The target is an ester cyclase from a Chloroflexota bacterium, possibly one domain of a larger protein. The site combines helices, strands and loops, with aromatic and aliphatic side chains among charged ones. The binder is a nanobody, numbered sequentially along its chain rather than by an antibody scheme, as is the target. All structures and outcomes here are computed, and none is measured.

Target sequence: MSAEENAALVRRYFAECVARLGGPDRDRALALADELLTDDFVMFYNNDTDEEAGHGRTHHKAFLVTHARNFPDDHWTVEALVAEGDTVACRWRIQSKHARTGSSIDVRAADFFRVRDGRLAELRRFLDFKGLDQQKVRPRT

Starting nanobody: DVQLVESGGGLVQPGGSLRLSCAASESIASWNTVAWYRQGPGEQRELVAVILAGYLEDYADSVKGRFTISRDNAKNMVYLLMSNLRPEDTAVYYCNRGDKEPWGQGTQVTVSS

Computed backbone of the complex, before any changes:
Amino acid sequence: MSAEENAALVRRYFAECVARLGGPDRDRALALADELLTDDFVMFYNNDTDEEAGHGRTHHKAFLVTHARNFPDDHWTVEALVAEGDTVACRWRIQSKHARTGSSIDVRAADFFRVRDGRLAELRRFLDFKGLDQQKVRPRT
Amino acid sequence: DVQLVESGGGLVQPGGSLRLSCAASESIASWNTVAWYRQGPGEQRELVAVILAGYLEDYADSVKGRFTISRDNAKNMVYLLMSNLRPEDTAVYYCNRGDKEPWGQGTQVTVSS
């Protein structure tokens, strides 16, 4: 697939899959994950080793449901995106409130995707844990 | 070679509360996963609560709404706040970085009438 097609795939993942898990379209969003992700999809956070990574499309769908449970009203913005070959890199921002604590979060991360056979095969996410940890524990304003 | 020291267990009556603590021998700030496990008499160790990706909480169905996991990266501490305790919560509780060696000694929680 072209770099432009790969970029479109990543934009669909955020806009139509991830962003829709907190609302009435959850079942459709989870079904879309089956179309967008390879069966052996793998997700790494920061310095995760292969053993520490989240392996499999089923595992990733469970991860996304857990995220939506923690942040039911999240707002995702893709702020920058670059595609070359089978790699798509993007910087995104999430604004939400934690379901248990009511604390607001406003976090940015960088994601690197690999595409294989027209589907997302790998996600490497780099995220500032210090900023996230501080925001999560703050009381509701 | 990290060391984990669990504490805060004890004997409580049903409906009681406890706060478990876990001290790590190194900085936990870069740990994506921290979790609490428990092992009852003659049972396998089971996951009770987890922080994923440094910030996402998940819980076993048996403890949802009663237990809360938290972490304090500045103090290298992980916590489990347990409320409305039941006899079936009786177990040795362990903290871990995601079901991998090494394990601490654990802390015993006993809930009895």

Each variant is made from, and compared with, the best design so far, called the incumbent. Mutations are always in the nanobody.

## Variant 1: D58G

In CDR2, D58 rests against target T66 and forms a salt bridge with target R69. What happens when glycine replaces it?

Prediction: The variant is far less likely to bind, by the model, and no reliable pose emerges. Glycine offers R69 no polar side chain and may also loosen the backbone. The starting design remains the incumbent.

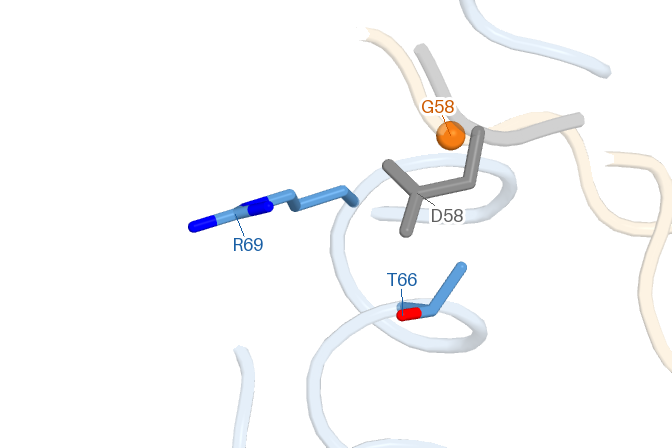
D58G beside target T66 and R69, with the old side chain in gray, the new in orange and target residues in blue. These views use one predicted model apiece and draw its polar contacts as dashes; a bond that most other predictions lack is treated as absent in the text.

## Variant 2: S30V/Y55W

S30 in CDR1 has no lasting contact. Y55 in CDR2 lies against target H67, F71, L127 and L132, and its backbone hydrogen-bonds to target K136. How do valine and tryptophan fare?

Prediction: The effect is neutral, and neither mutation is kept. V30 also finds no steady partner. W55 adds target I94 and I105 to the hydrophobic contacts but loses the K136 bond, so gain and loss may cancel.

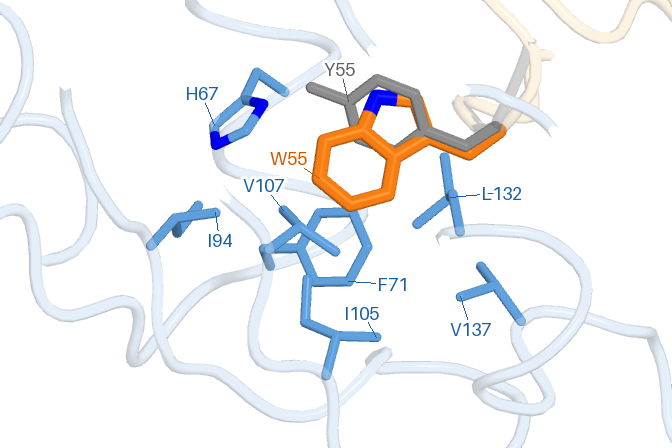
Y55W among target H67, F71, I94, I105, L132 and neighbors.

## Variant 3: N32K/Y55M

N32 in CDR1 hydrogen-bonds to target D48 and the backbone of target Y45, and touches target F129. Y55 occupies the hydrophobic patch around target F71 and L132. What do lysine and methionine do here?

Prediction: The predicted effect is positive, and this becomes the incumbent. K32 forms a salt bridge with D48 while lying along Y45 and F129. M55 contacts target F71, I105 and L132, and its backbone hydrogen-bonds to target H98.

The pose shifts, bringing nanobody A29 to target K130 and nanobody N73 to target D133, and separating nanobody K64 from the like-charged target R69. Charge pairing and a flexible hydrophobic side chain could both help, but their shares cannot be separated.

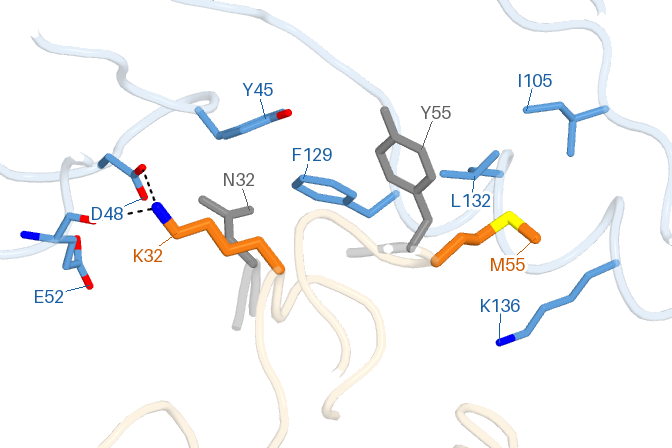
Y55M and N32K with target Y45, D48, I105, F129, L132 and neighbors.

## Variant 4: L52E/K100Y

Nanobody L52 in CDR2 has no stable contact, and K100 in CDR3 only grazes target E52. What follows from glutamate at 52 and tyrosine at 100?

Prediction: Binding is less likely, by the model, so the incumbent stays. The new glutamate finds no partner, Y100 leans on target E52, and nanobody A53 loses target F63. Removing a positive charge near an acid may cost something, though either mutation could be responsible.

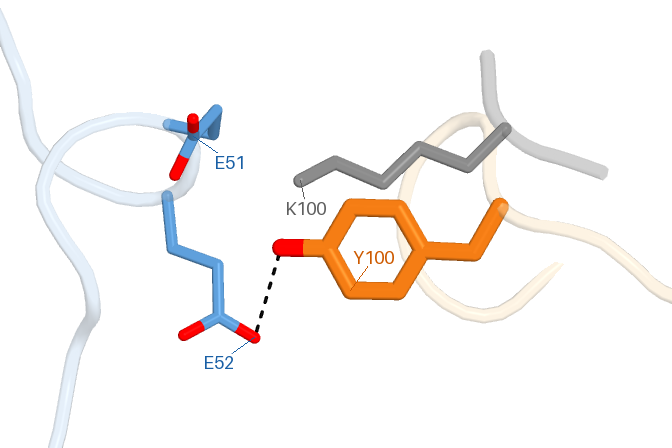
K100Y next to target E51 and E52.

## Variant 5: G54P

G54 in CDR2 brushes target F129 and K136. How does proline change things?

Prediction: By the model, the variant is more likely to bind, and it takes over as incumbent. P54 sits against F129, and nanobody L52 reaches target T66. Nanobody A29, A53 and D58 lose their packing with target K130, F63 and T66, respectively. Proline probably stiffens the loop while offering a nonpolar ring to the phenylalanine.

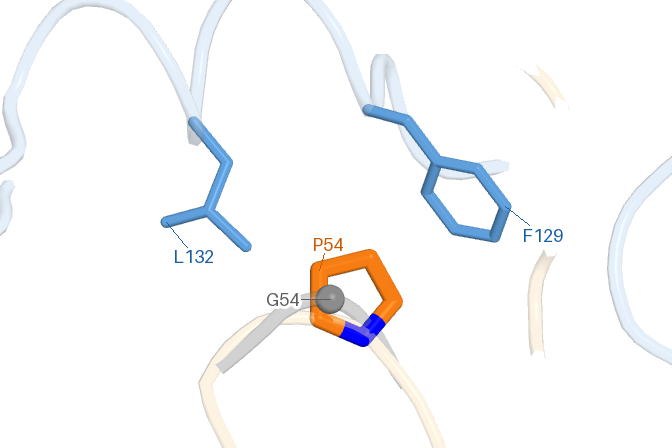
G54P with target F129 and L132.

## Variant 6: K32R

K32 now touches target Y45, D48 and F129, pairs with the charge of D48, and hydrogen-bonds to the backbone of target E52. What if arginine supplies the positive charge?

Prediction: The predicted effect is strongly negative, and lysine stays. R32 retains the salt bridge, the backbone bond and both aromatic contacts, while nanobody D58 gains a hydrogen bond to target T66. These contacts do not explain the drop.

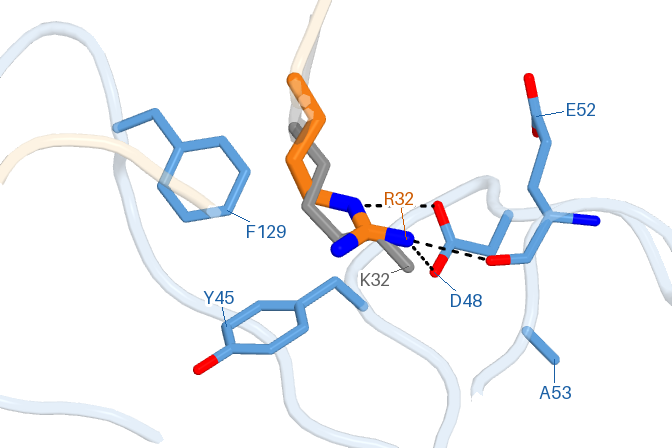
K32R amid target Y45, D48, E52, A53 and F129.

## Variant 7: A29V/S30N

A29 and S30 in CDR1 each make only glancing contact with target F129. What comes of valine and asparagine?

Prediction: The model rates this variant more likely to bind, making it the new incumbent. V29 settles against target K130, and nanobody framework residue N73 gains a hydrogen bond to target D133. N30 still only skims F129. Valine meeting the lysine's hydrocarbon stem is a plausible reason, but neither mutation is tested alone here.

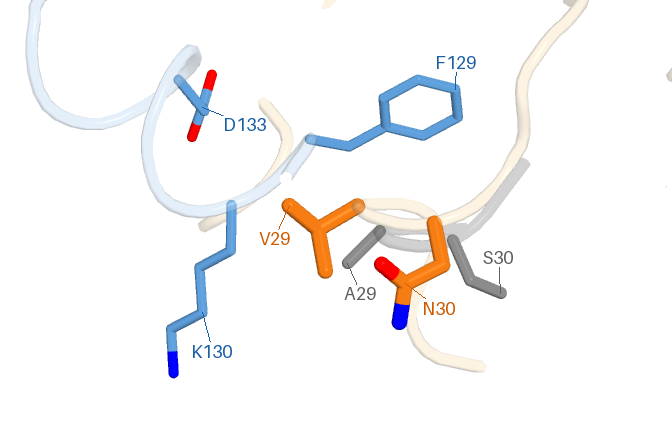
A29V and S30N near target F129, K130 and D133.

## Variant 8: N30D/L56I

N30 lies at the edge of target F129, while L56 in CDR2 nestles among target F63, H67, N70 and F71. What is the effect of aspartate and isoleucine?

Prediction: The modelled chance of binding is about unchanged, and the incumbent holds. D30 stays peripheral. I56 keeps F63 and H67 but trades N70 and F71 for target T66, which nanobody D58 also touches again. This patch seems to accept another aliphatic side chain of the same size.

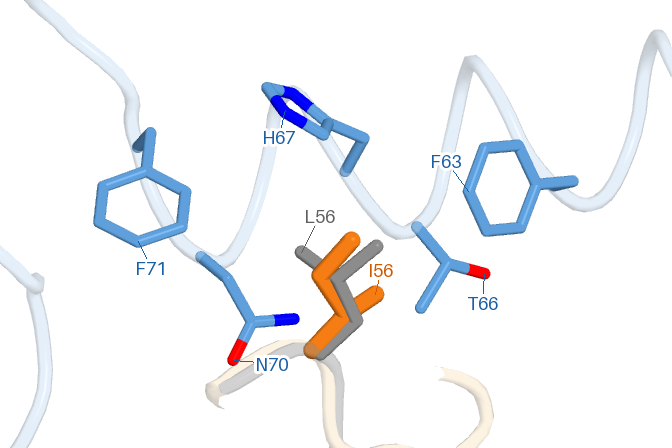
L56I with target F63, T66, H67, N70 and F71.

## Variant 9: D58N

In the incumbent, D58 forms a salt bridge with target R69. What happens with its neutral counterpart, asparagine?

Prediction: The model sees no real difference, so aspartate is retained. N58 hydrogen-bonds to R69 instead. Set beside D58G, this suggests that a short polar side chain is enough, with or without the charge.

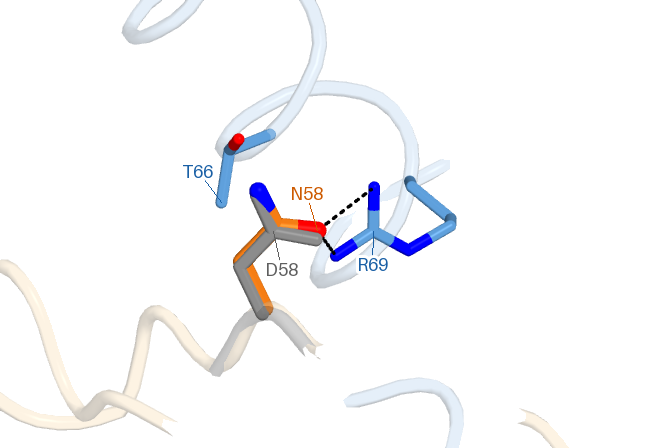
D58N beside target T66 and R69.

## Variant 10: W31P/D58N

W31 in CDR1 has only slight contact with target F129, and D58 pairs with target R69. How does proline at 31 combine with asparagine at 58?

Prediction: Binding becomes much less likely, by the model, which cannot place the nanobody with confidence. The variant is dropped. Since D58N alone is neutral, suspicion falls on W31P. Tryptophan may support the shape of CDR1, or proline may distort the backbone beside K32.

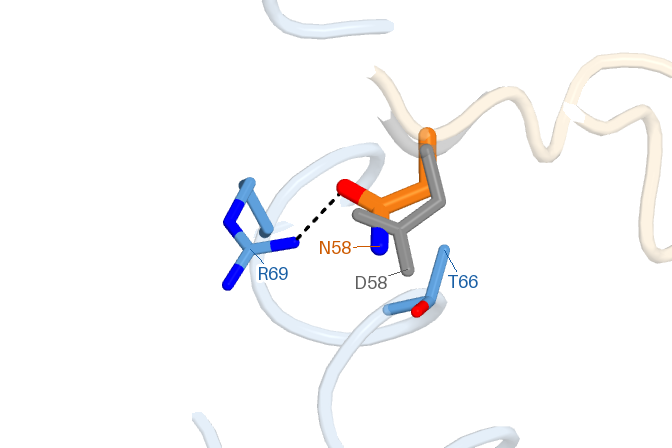
D58N with target T66 and R69.

## Variant 11: E57Y/D58W

E57 in CDR2 lies against target R100 in a salt bridge, and its backbone hydrogen-bonds to target N70. D58 pairs with target R69. What if both acids become aromatic?

Prediction: The predicted effect is sharply negative, and the incumbent stands. Y57 keeps the backbone bond and contacts target H98 and R100, but W58 hardly reaches target T66. Both salt bridges vanish, nanobody T68 leaves R100, and nanobody K64 again approaches R69. Although nanobody P54 gains target L132, packing apparently cannot replace polar partners for the arginines.

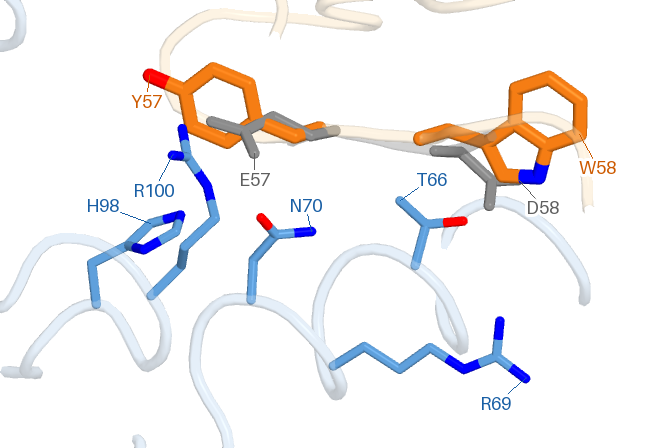
E57Y and D58W with target T66, R69, N70, H98 and R100.

## Variant 12: N30W/K100Y

N30 skims target F129, and in this incumbent nanobody K100 forms a salt bridge with target E52. How do tryptophan and tyrosine compare?

Prediction: This pair is less likely to bind, by the model, and is not kept. W30 reaches target K130, while Y100 touches E52 without pairing charges. Both variants containing K100Y fall behind, which points to the lost positive charge, though each carries another mutation.

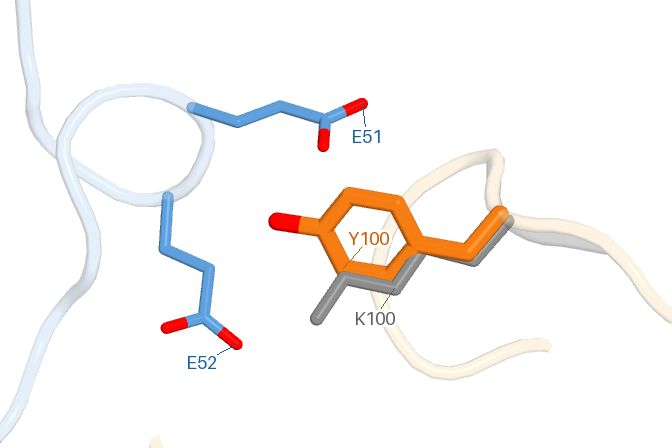
K100Y alongside target E51 and E52.

## Variant 13: N30K/L56S

N30 is on the margin by target F129, and L56 contacts target F63, H67, N70 and F71. What do lysine and serine bring?

Prediction: A large negative effect is predicted, with no dependable pose, so the incumbent remains. Serine is probably too small and polar for the aromatic patch that leucine or isoleucine fills. K30, close to the like-charged target K130, could also contribute.

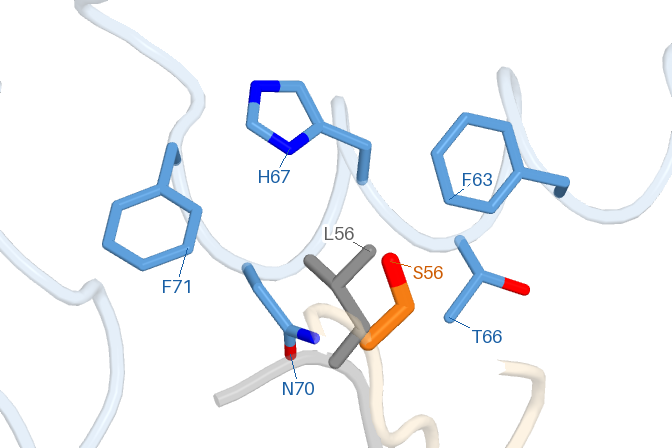
L56S among target F63, T66, H67, N70 and F71.

## Variant 14: E57F

E57 holds target R100 through its side chain and target N70 through its backbone. What does phenylalanine do as a lone mutation?

Prediction: The model finds binding less likely, and glutamate stays. F57 preserves the N70 bond and lies against target H98 and R100. Nanobody Y59 and the backbone of nanobody I69 gain hydrogen bonds to R100, while nanobody T68 loses touch with it. These additions evidently fail to make up for the salt bridge.

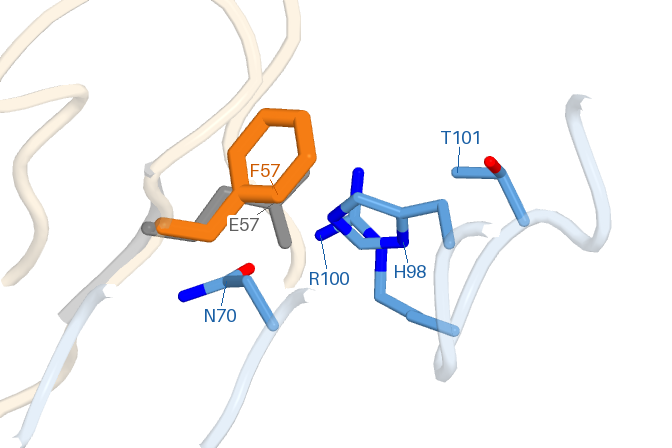
E57F near target N70, H98, R100 and T101.

## Variant 15: N30V

N30 makes only a faint contact with target F129. Does valine alter the picture?

Prediction: The predicted effect is negligible, leaving the incumbent in place. V30 is just as peripheral. This position seems indifferent among small side chains, which hints that A29V matters more than S30N in their joint gain.

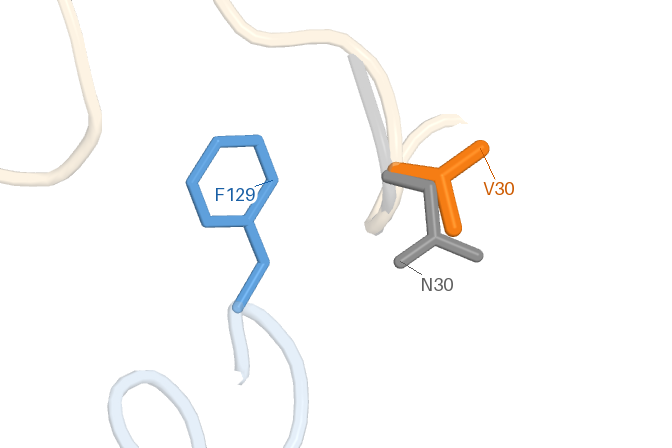
N30V beside target F129.

## Variant 16: P54A

P54 rests against target F129. What happens when alanine takes its place?

Prediction: The effect is negative in the model, so proline is retained. A54 still touches F129 and adds a backbone hydrogen bond to target K136, and nanobody A53 regains target F63. However, nanobody L52 loses target T66, and M55 loses its packing with target H98 and K136. Proline's advantage over both glycine and alanine may lie in positioning its neighbors.

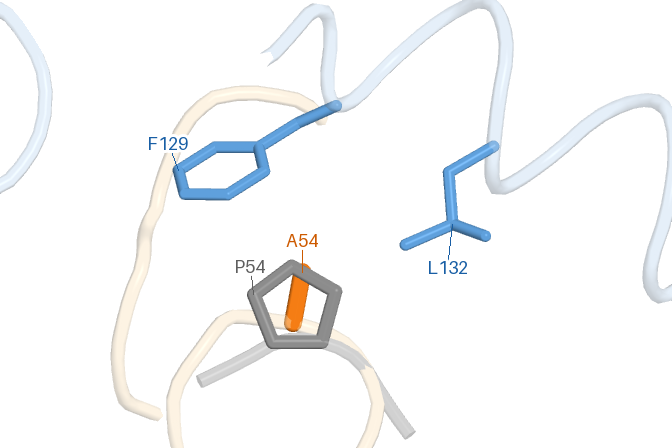
P54A with target F129 and L132.

## Variant 17: A53Y/P54T

In CDR2, nanobody A53 touches target Y45, and P54 touches target F129. How does the loop respond to tyrosine and threonine?

Prediction: By the model, this variant is far less likely to bind, and it is set aside. Y53 contacts both Y45 and F129, while T54 only brushes target F71, L127 and L132. Nanobody K32 loses Y45 and F129, and V29 loses target K130. The tyrosine may crowd out CDR1, and removing proline probably adds to the cost.

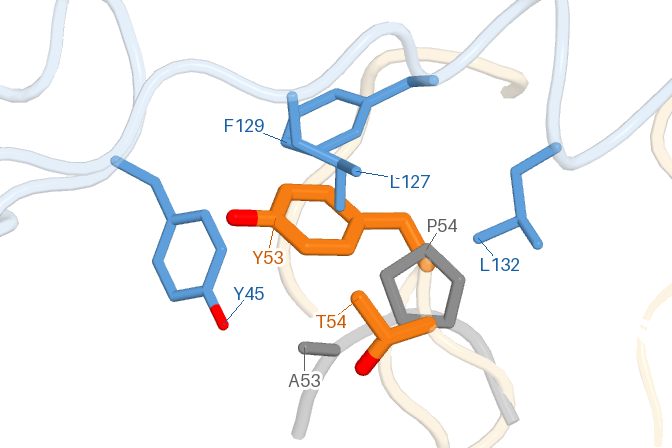
A53Y and P54T with target Y45, L127, F129 and L132, the old binder laid onto the new pose.

## Variant 18: V29P/E57H

V29 lies against target K130, and E57 pairs with target R100 while its backbone bonds to target N70. What results from proline and histidine?

Prediction: The modelled likelihood of binding falls steeply, no trustworthy pose appears, and the incumbent is unchanged. Histidine removes the negative charge facing R100, and proline may bend CDR1 unfavorably. Their separate costs are unknown.

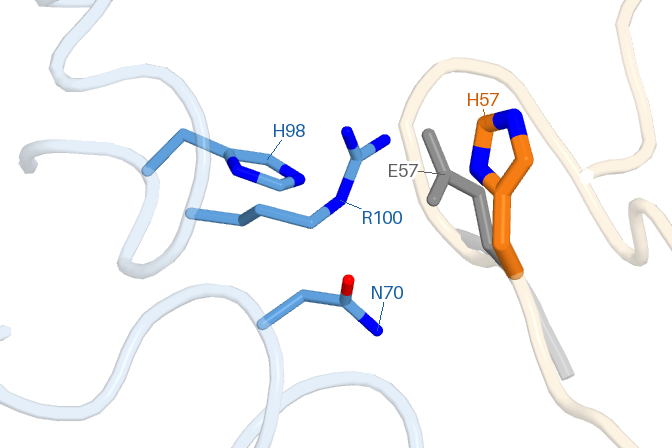
E57H with target N70, H98 and R100.

## The resulting design

The best design is variant 7, carrying A29V/S30N/N32K/G54P/Y55M. By the model, it is far more likely to bind than the starting nanobody, and its predicted interface is confident.

Final nanobody: DVQLVESGGGLVQPGGSLRLSCAASESIVNWKTVAWYRQGPGEQRELVAVILAPMLEDYADSVKGRFTISRDNAKNMVYLLMSNLRPEDTAVYYCNRGDKEPWGQGTQVTVSS

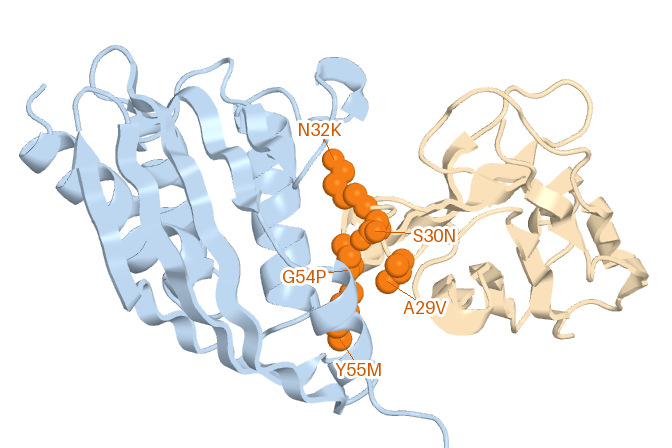
The whole final complex, with the target pale blue, the nanobody pale orange and side chains that differ from the start as orange spheres.

## What this target wants

The predictions favor a hydrophobic center supplied by CDR2: proline at 54 against target F129, methionine at 55 among target F71, I105 and L132, and leucine or isoleucine at 56 by target F63 and H67. A small residue at 53 appears to leave room for CDR1.

Around that center, they favor complementary polar groups: lysine at 32 for target D48, glutamate at 57 for target R100, aspartate or asparagine at 58 for target R69, and probably lysine at 100 for target E52. Valine at 29 adds contact with target K130, while position 30 accepts several small side chains.

Single mutations argue against arginine at 32, alanine or glycine at 54, phenylalanine at 57 and glycine at 58. Paired mutations also caution against proline at 29 or 31, serine at 56, and bulky aromatics at 53 or 58. On this site, the predictions favor loop shape and matched polar partners over simply adding contact.